Mutating a nanobody against an HPt domain-containing protein

The target was an HPt domain-containing protein: MGCEQLEIAQRYLTDQLALSPIELGGFIKEVTNSLQVLMDRLDEAIDEGDFEEIIISAHTLKGCLGNLGLVEMSMVAKNIELGAQSTSPAHLGCYFMRLKRELACLL

The starting nanobody, numbered sequentially like the target and not by an antibody scheme: EVQLVESGGGLVQPGRSLTLSCAASGSTSRFNRMGWYRQAPGKQRELVAAITSSGTEYADSVKGRFTISRDNAKNSIYLQMNSLRPEDTALYYCARLDVDPYFAVYWGQGTQVTVSS

Predicted complex (target, then binder):
Amino acid sequence: MGCEQLEIAQRYLTDQLALSPIELGGFIKEVTNSLQVLMDRLDEAIDEGDFEEIIISAHTLKGCLGNLGLVEMSMVAKNIELGAQSTSPAHLGCYFMRLKRELACLL
Amino acid sequence: EVQLVESGGGLVQPGRSLTLSCAASGSTSRFNRMGWYRQAPGKQRELVAAITSSGTEYADSVKGRFTISRDNAKNSIYLQMNSLRPEDTALYYCARLDVDPYFAVYWGQGTQVTVSS
Repeated sequence: MGCEQLEIAQRYLTDQLALSPIELGGFIKEVTNSLQVLMDRLDEAIDEGDFEEIIISAHTLKGCLGNLGLVEMSMVAKNIELGAQSTSPAHLGCYFMRLKRELACLL
Repeated sequence: EVQLVESGGGLVQPGRSLTLSCAASGSTSRFNRMGWYRQAPGKQRELVAAITSSGTEYADSVKGRFTISRDNAKNSIYLQMNSLRPEDTALYYCARLDVDPYFAVYWGQGTQVTVSS
């Protein structure tokens, strides 16, 4: 029993890019670093109520997750982006906590 | 945002050569991997050749016939395809993997290579 999100990302990258097992390990490290940076940016932006930064960081996170085949998580990030663009920013914290929970084992 | 544009495809006879080019625009960031992939009708996309900081990789079916190279000044990679065979017929895509500032994968639109008498 392992990390579901890691298994999805590893399979997706292998299928899309034909990475060797050694290459895959190195890229997963870079993936983890990228996701951690983006999650921290988004967390800070939400805490500060900086909607412009929420939109930018959620948009970038959506793209990164999509590039990893993490489609469901990419959609959660999209909901954060859309929520920050609307006049009703409710649930941004809830969506973010879902990302944090679901991605925890990958980070 | 990085855009990848492939060129150099065409119709050629078996045994001839082609050179594909893939130019990247919109970014000068360092990349970890670029490569060529191909998809023939009714088949899954497969790796043809890749170039990384640690070297090059080739599919077994193209070893000795194809050579990947890069020109960092032109932000481009190339695929020299020699001794072309009908089974090399496919849509050829380039792909680029970036890790700075964030992990990203980019794909080109593809360039058609048809090897036929």

All structures and outcomes here were computed, with a predicted score settling each comparison in place of an experiment.

The first step made the mutation V99N in the binder's CDR3, and the predicted effect was negative. Valine had rested against target F27 and E30. Asparagine stayed against E30 and formed hydrogen bonds to its backbone and to target S34, but left F27. Elsewhere, binder R33 and F103 lost their hydrogen bonds to target L17 and S34, and binder Y102 lost touch with target V37. The new polar contacts apparently did not repay these losses, and the starting design remained the current lead.

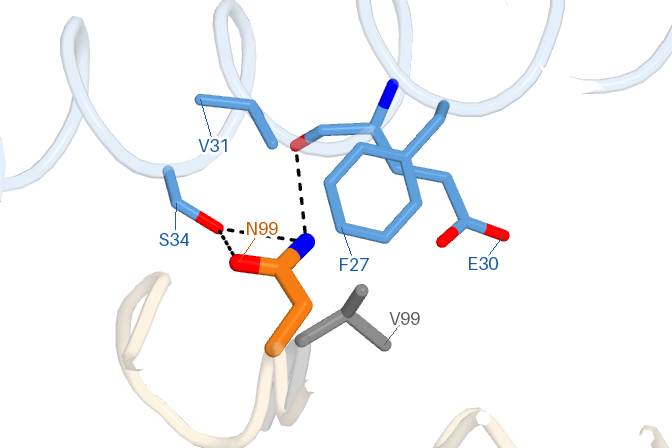
V99N near target F27, E30, V31 and S34, with the old side chain gray, the new one orange and target residues blue. Only one of the repeated predictions is pictured each time, with dashes for its possible hydrogen bonds; the text counts only contacts that most of the models share.

The next step combined L97G and Y102D in CDR3, for a large predicted loss. Leucine had covered target L17 and F27, while tyrosine had lain along target S34, V37, L38 and T60 and hydrogen-bonded to R41. The variant could not be placed reliably on the target. Both mutations removed nonpolar surface, a plausible cause, but their shares could not be separated.

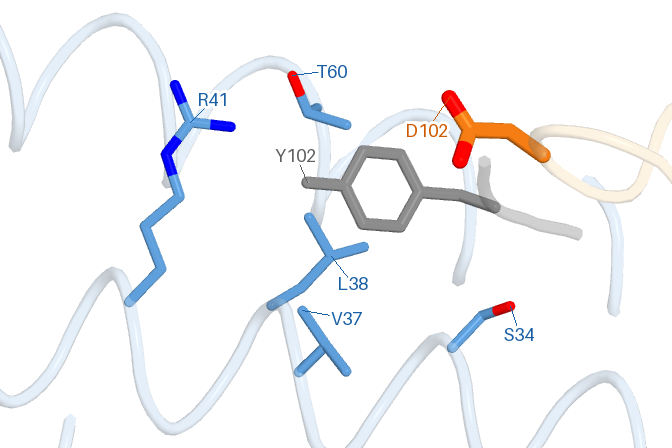
Y102D beside target S34, V37, L38, R41 and T60.

R33W, in CDR1, was far inferior by the score. Arginine had made a salt bridge to target E23, a hydrogen bond to the L17 backbone, and contacts with L19 and F27. No dependable complex emerged with tryptophan. Its rigid, neutral ring probably could not replace a flexible side chain that served both charged and nonpolar partners.

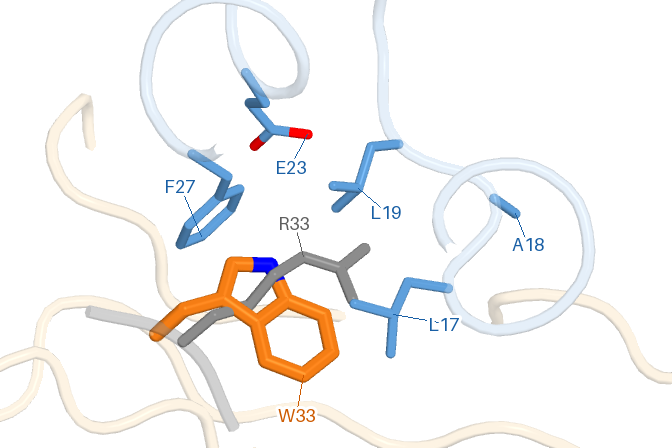
R33W with target L17, A18, L19, E23 and F27.

Pairing E57D in CDR2 with Y102F gave a predicted loss. Binder E57 had sat near the like charge of target E23, and the shorter aspartate made no consistent contact. Phenylalanine still met target S34, L38 and T60, but lost V37 and lacked the hydroxyl to bond with R41. That missing bond was a reasonable suspect, although neither mutation was tested alone.

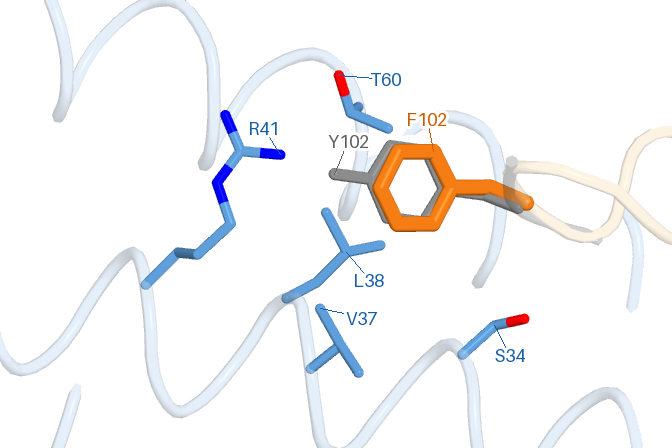
Y102F among target S34, V37, L38, R41 and T60.

With V99Y, the nanobody was expected to be a much weaker binder. Valine's contacts with target F27 and E30 gave way to an uncertain placement of the whole binder. The space against this target helix may have been too shallow for an aromatic ring.

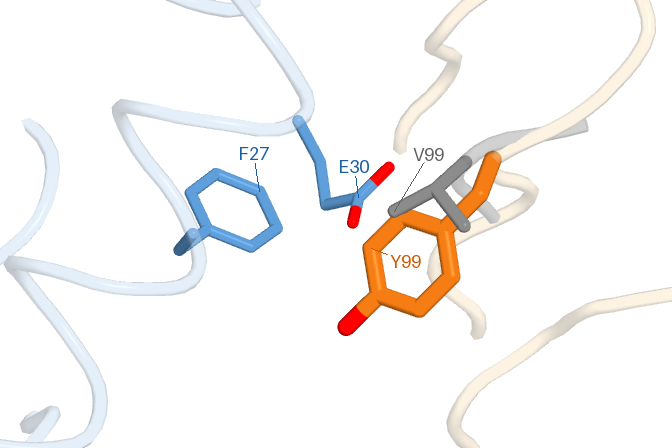
V99Y next to target F27 and E30.

The CDR3 mutation F103M had a strongly negative predicted effect. Phenylalanine had nestled among target L13, V31, C64, N67 and L68, with its backbone hydrogen-bonded to S34. Methionine yielded no trustworthy arrangement. Since it too is hydrophobic, the result suggested that this mostly nonpolar pocket needed the shape and rigidity of a ring.

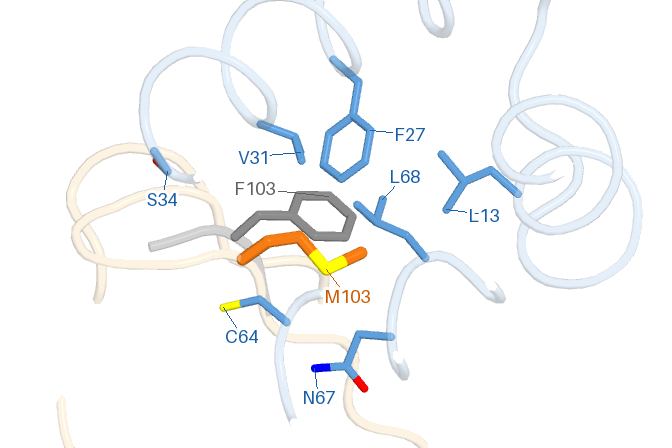
F103M amid target L13, F27, V31, S34, C64, N67 and L68.

F103D together with V105Y also produced a large predicted loss. The phenylalanine had filled the pocket just described, and binder V105 had touched target L17 and N67. The new contacts could not be established. Burying a carboxylate is generally costly, and tyrosine may have crowded the valine's site, so either could have been responsible.

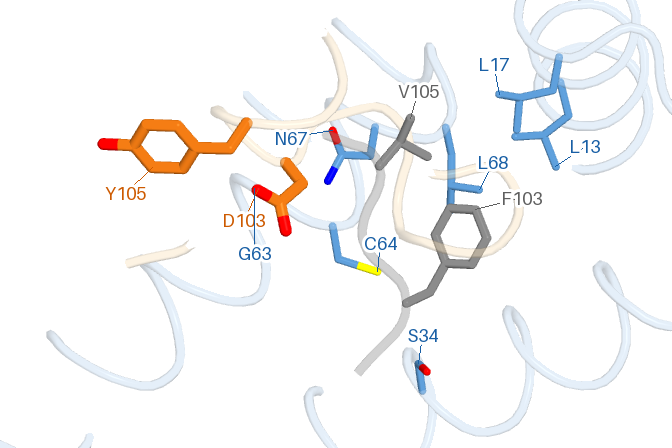
F103D and V105Y laid onto the earlier design's pose, with target L13, L17, S34, G63, C64, N67 and L68.

A step joining R33H and F103L was far inferior to the current lead by the score, and its binding geometry was unresolved. Histidine, shorter than arginine and mostly neutral, was unlikely to keep the salt bridge to target E23. Leucine may have filled the pocket around target V31 and L68 less completely than phenylalanine.

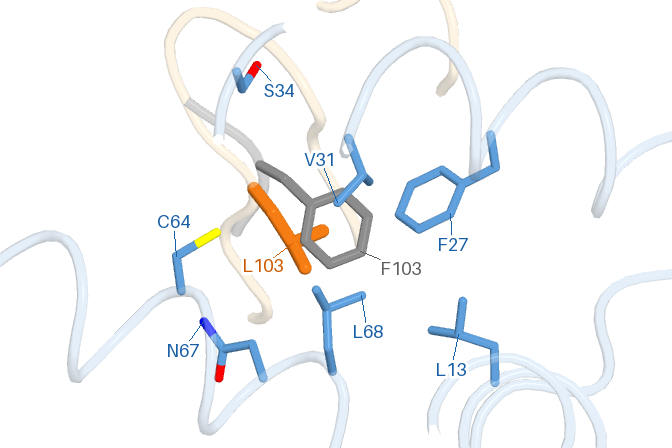
F103L with target L13, F27, V31, S34, C64, N67 and L68.

For Y102E with F103M, the predicted effect was strongly negative. Two adjacent rings, which had reached target residues including L38, T60, V31 and L68, were removed, and no credible complex remained. Because F103M alone had already caused a large predicted loss, this step said little about the glutamate.

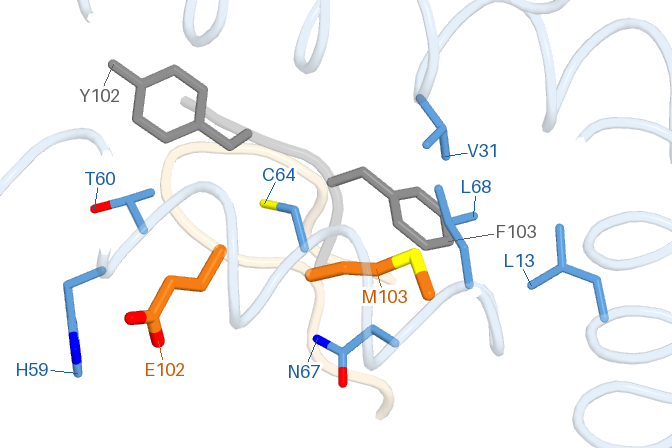
F103M and Y102E near target L13, V31, H59, T60, C64, N67 and L68.

V99I brought a large predicted loss. Isoleucine added just one carbon to the valine that had met target F27 and E30, yet the binder no longer found a reliable position. A tight limit on side-chain length was possible, but the contacts did not explain so large an effect.

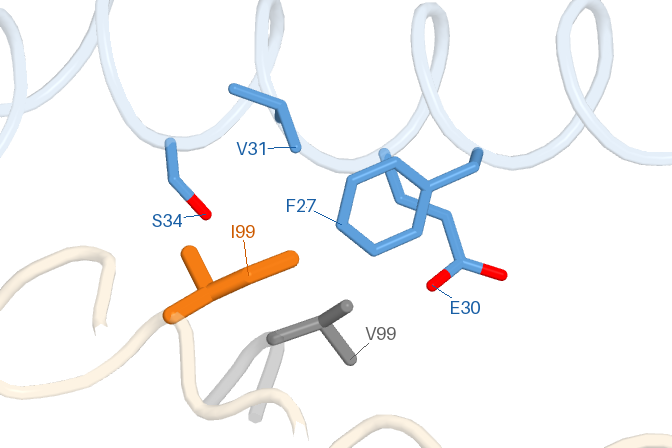
V99I beside target F27, E30, V31 and S34.

T52N, in CDR2, was about neutral by the score. Threonine had only grazed target E23, whereas asparagine formed a hydrogen bond to it. Such a bond may earn little when it merely replaces bonds to water. The mutation was not carried forward, so the starting design was still the current lead.

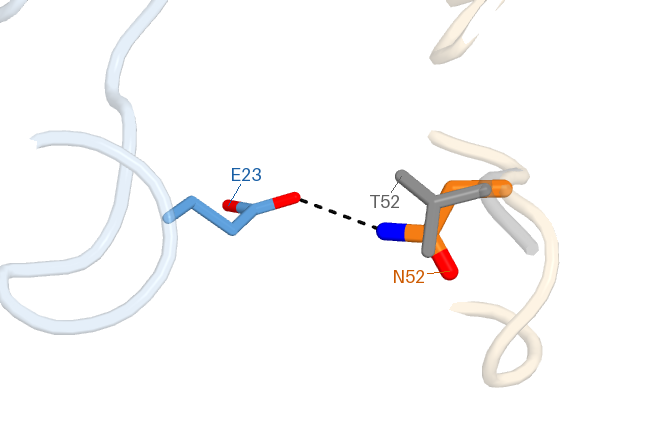
T52N and target E23.

The combination of E57R and L97V gave a predicted gain and became the current lead. At binder position 57, a like-charge encounter with target E23 turned into a salt bridge, and arginine also hydrogen-bonded to the target A18 backbone. Valine kept leucine's contacts with target L17 and F27. Nearby, binder F103 gained target F27 and lost N67, while binder V99 lost F27. The charge reversal was the likelier explanation, but no variant isolated it.

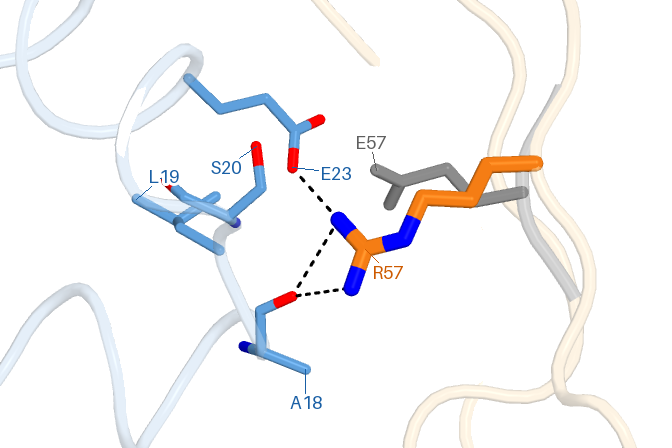
E57R with target A18, L19, S20 and E23.

On this new lead, V99Y was again far inferior by the score. Valine now touched only target E30, but the tyrosine variant still could not be positioned with confidence. Having few contacts evidently did not mean that a residue had room to grow.

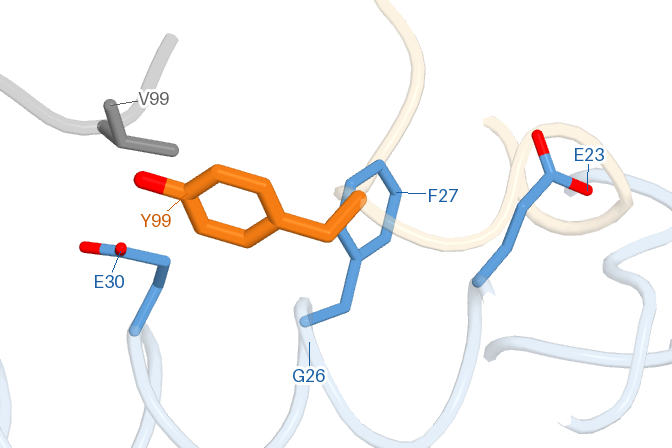
V99Y laid onto the earlier design's pose, near target E23, G26, F27 and E30.

V97F was expected to make a much weaker binder. Valine, like leucine before it, had fitted against target L17 and F27, whereas phenylalanine left the complex ill-defined. The patch seemed to accept a modest aliphatic side chain but to lack space for a ring.

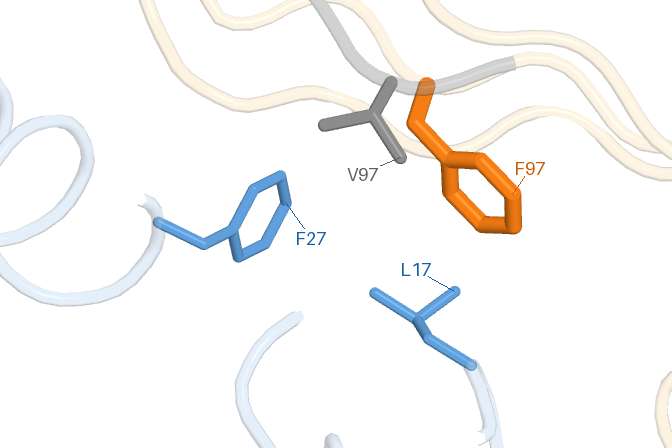
V97F beside target L17 and F27.

Y102S led to a large predicted loss. Tyrosine had covered target V37, L38 and T60 and bonded to R41, while serine only brushed S34, L38 and T60. Binder F103 also traded its backbone hydrogen bond to target S34 for one to N67, against which it packed again. A hydroxyl without the ring apparently had neither the reach nor the surface for this site.

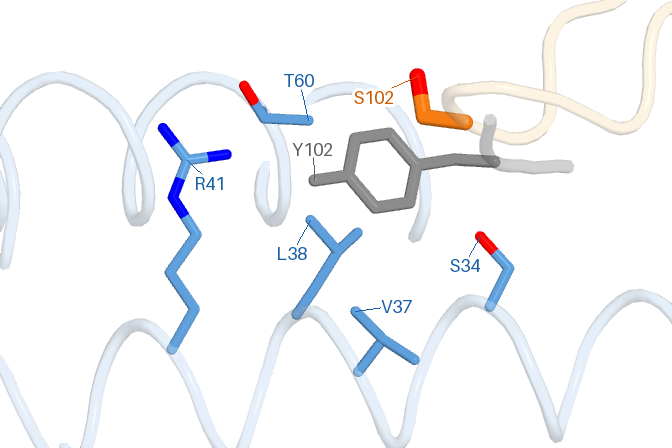
Y102S with target S34, V37, L38, R41 and T60.

The predicted effect of V99R was strongly negative. Valine had leaned on target E30, a possible salt-bridge partner for arginine, but no convincing bound arrangement appeared. Every replacement tried here extended farther from the backbone than valine, which suggested that fit mattered more than charge.

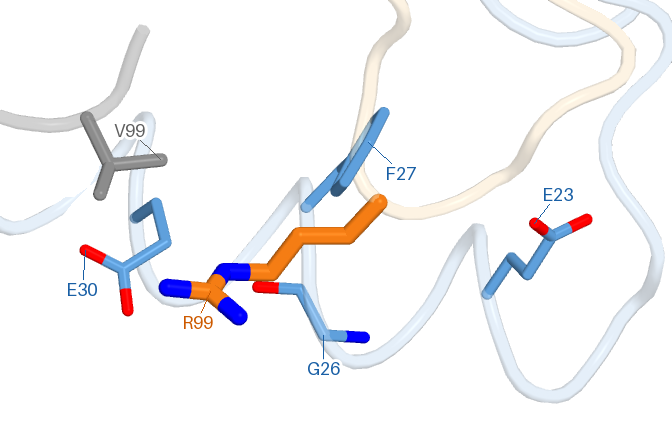
V99R laid onto the earlier design's pose, with target E23, G26, F27 and E30.

N32L, in CDR1, was superior by the score and joined E57R and L97V in the current lead. Asparagine had touched target F27, and leucine lay against both F27 and E30. Binder R30 also gained a salt bridge to target E30. In exchange, binder R33, V105 and W107 lost packing against target F27, L17 and Q16, respectively. A nonpolar neighbor for the target's ring, together with the new ion pair, probably outweighed those losses.

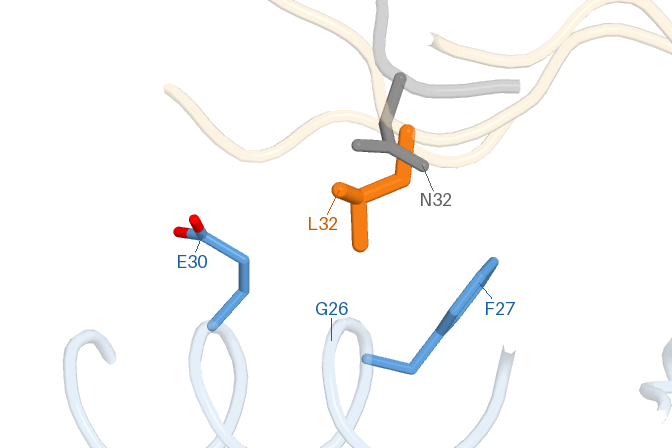
N32L near target G26, F27 and E30.

Making R30S and L32S together resulted in a predicted loss. Binder S30 had no lasting contact in place of the salt bridge to target E30, and binder S32 only skimmed target F27. Binder W107 regained target Q16, apparently too little to compensate. The result supported the value of this CDR1 patch without showing which residue mattered more.

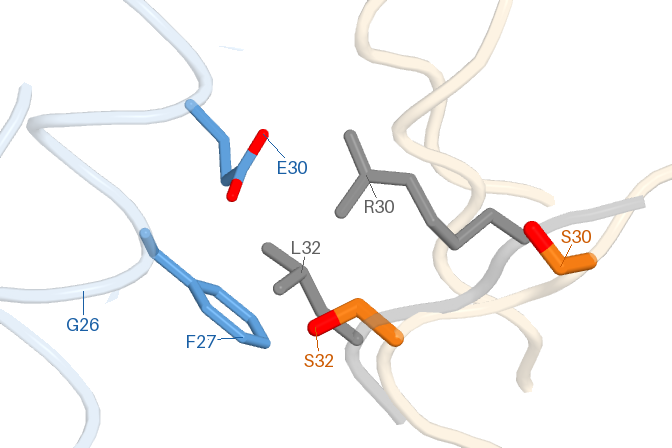
L32S and R30S beside target G26, F27 and E30.

Y102Q was far inferior to the current lead by the score. Glutamine made only glancing contact with target S34, L38 and T60, giving up tyrosine's packing and its hydrogen bond to R41. Binder W107 also lost target L17. As with serine, a polar group seemed a poor substitute for a broad ring.

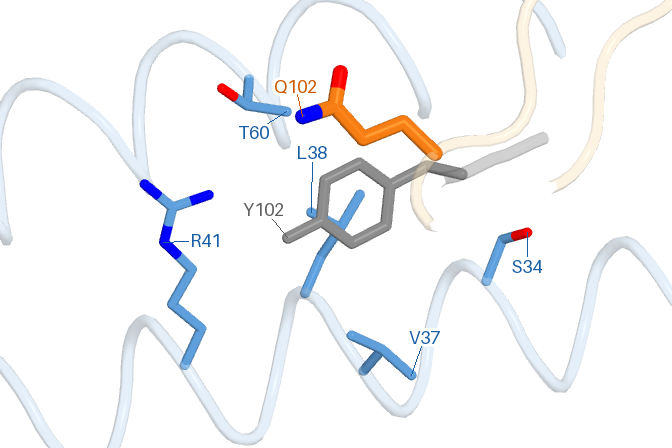
Y102Q among target S34, V37, L38, R41 and T60.

The best design overall carried N32L, E57R and L97V. It showed a large predicted gain over the start, and its interface was modelled with moderate confidence.

Its sequence was: EVQLVESGGGLVQPGRSLTLSCAASGSTSRFLRMGWYRQAPGKQRELVAAITSSGTRYADSVKGRFTISRDNAKNSIYLQMNSLRPEDTALYYCARVDVDPYFAVYWGQGTQVTVSS

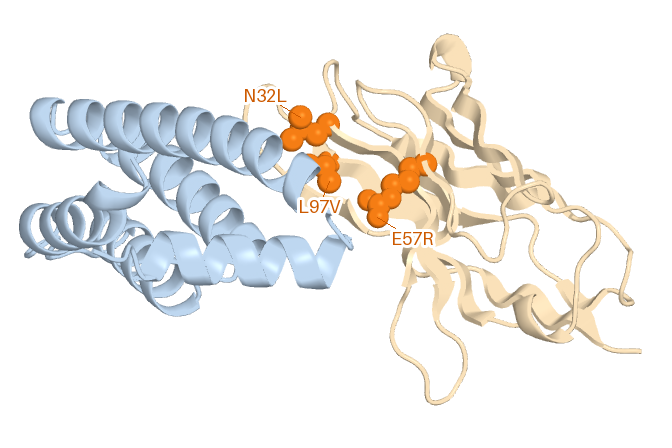
The whole final complex, with the target pale blue, the binder pale orange and the side chains that differ from the start as orange spheres.

Taken together, the predictions favored two aromatic anchors in the binder's CDR3. F103 occupied the pocket of target L13, F27, V31 and L68, and Y102 covered target V37, L38 and T60 while bonding to R41. Beside them, the preference was for valine at binder position 99 and a modest aliphatic residue at 97, with leucine at 32 against target F27. Binder framework residues Y37, R45 and W107 contacted target Q16 or L17, though their importance went untested.

The predictions also favored positive charge opposite the target's acidic residues, with binder R33 and R57 facing target E23 and binder R30 facing target E30. The evidence for binder positions 57 and 30 came from paired mutations and was less direct. The changes to avoid in the binder were removing either aromatic anchor, lengthening the side chain at 99, putting a ring at 97 or 33, and probably placing an acid beside target E23.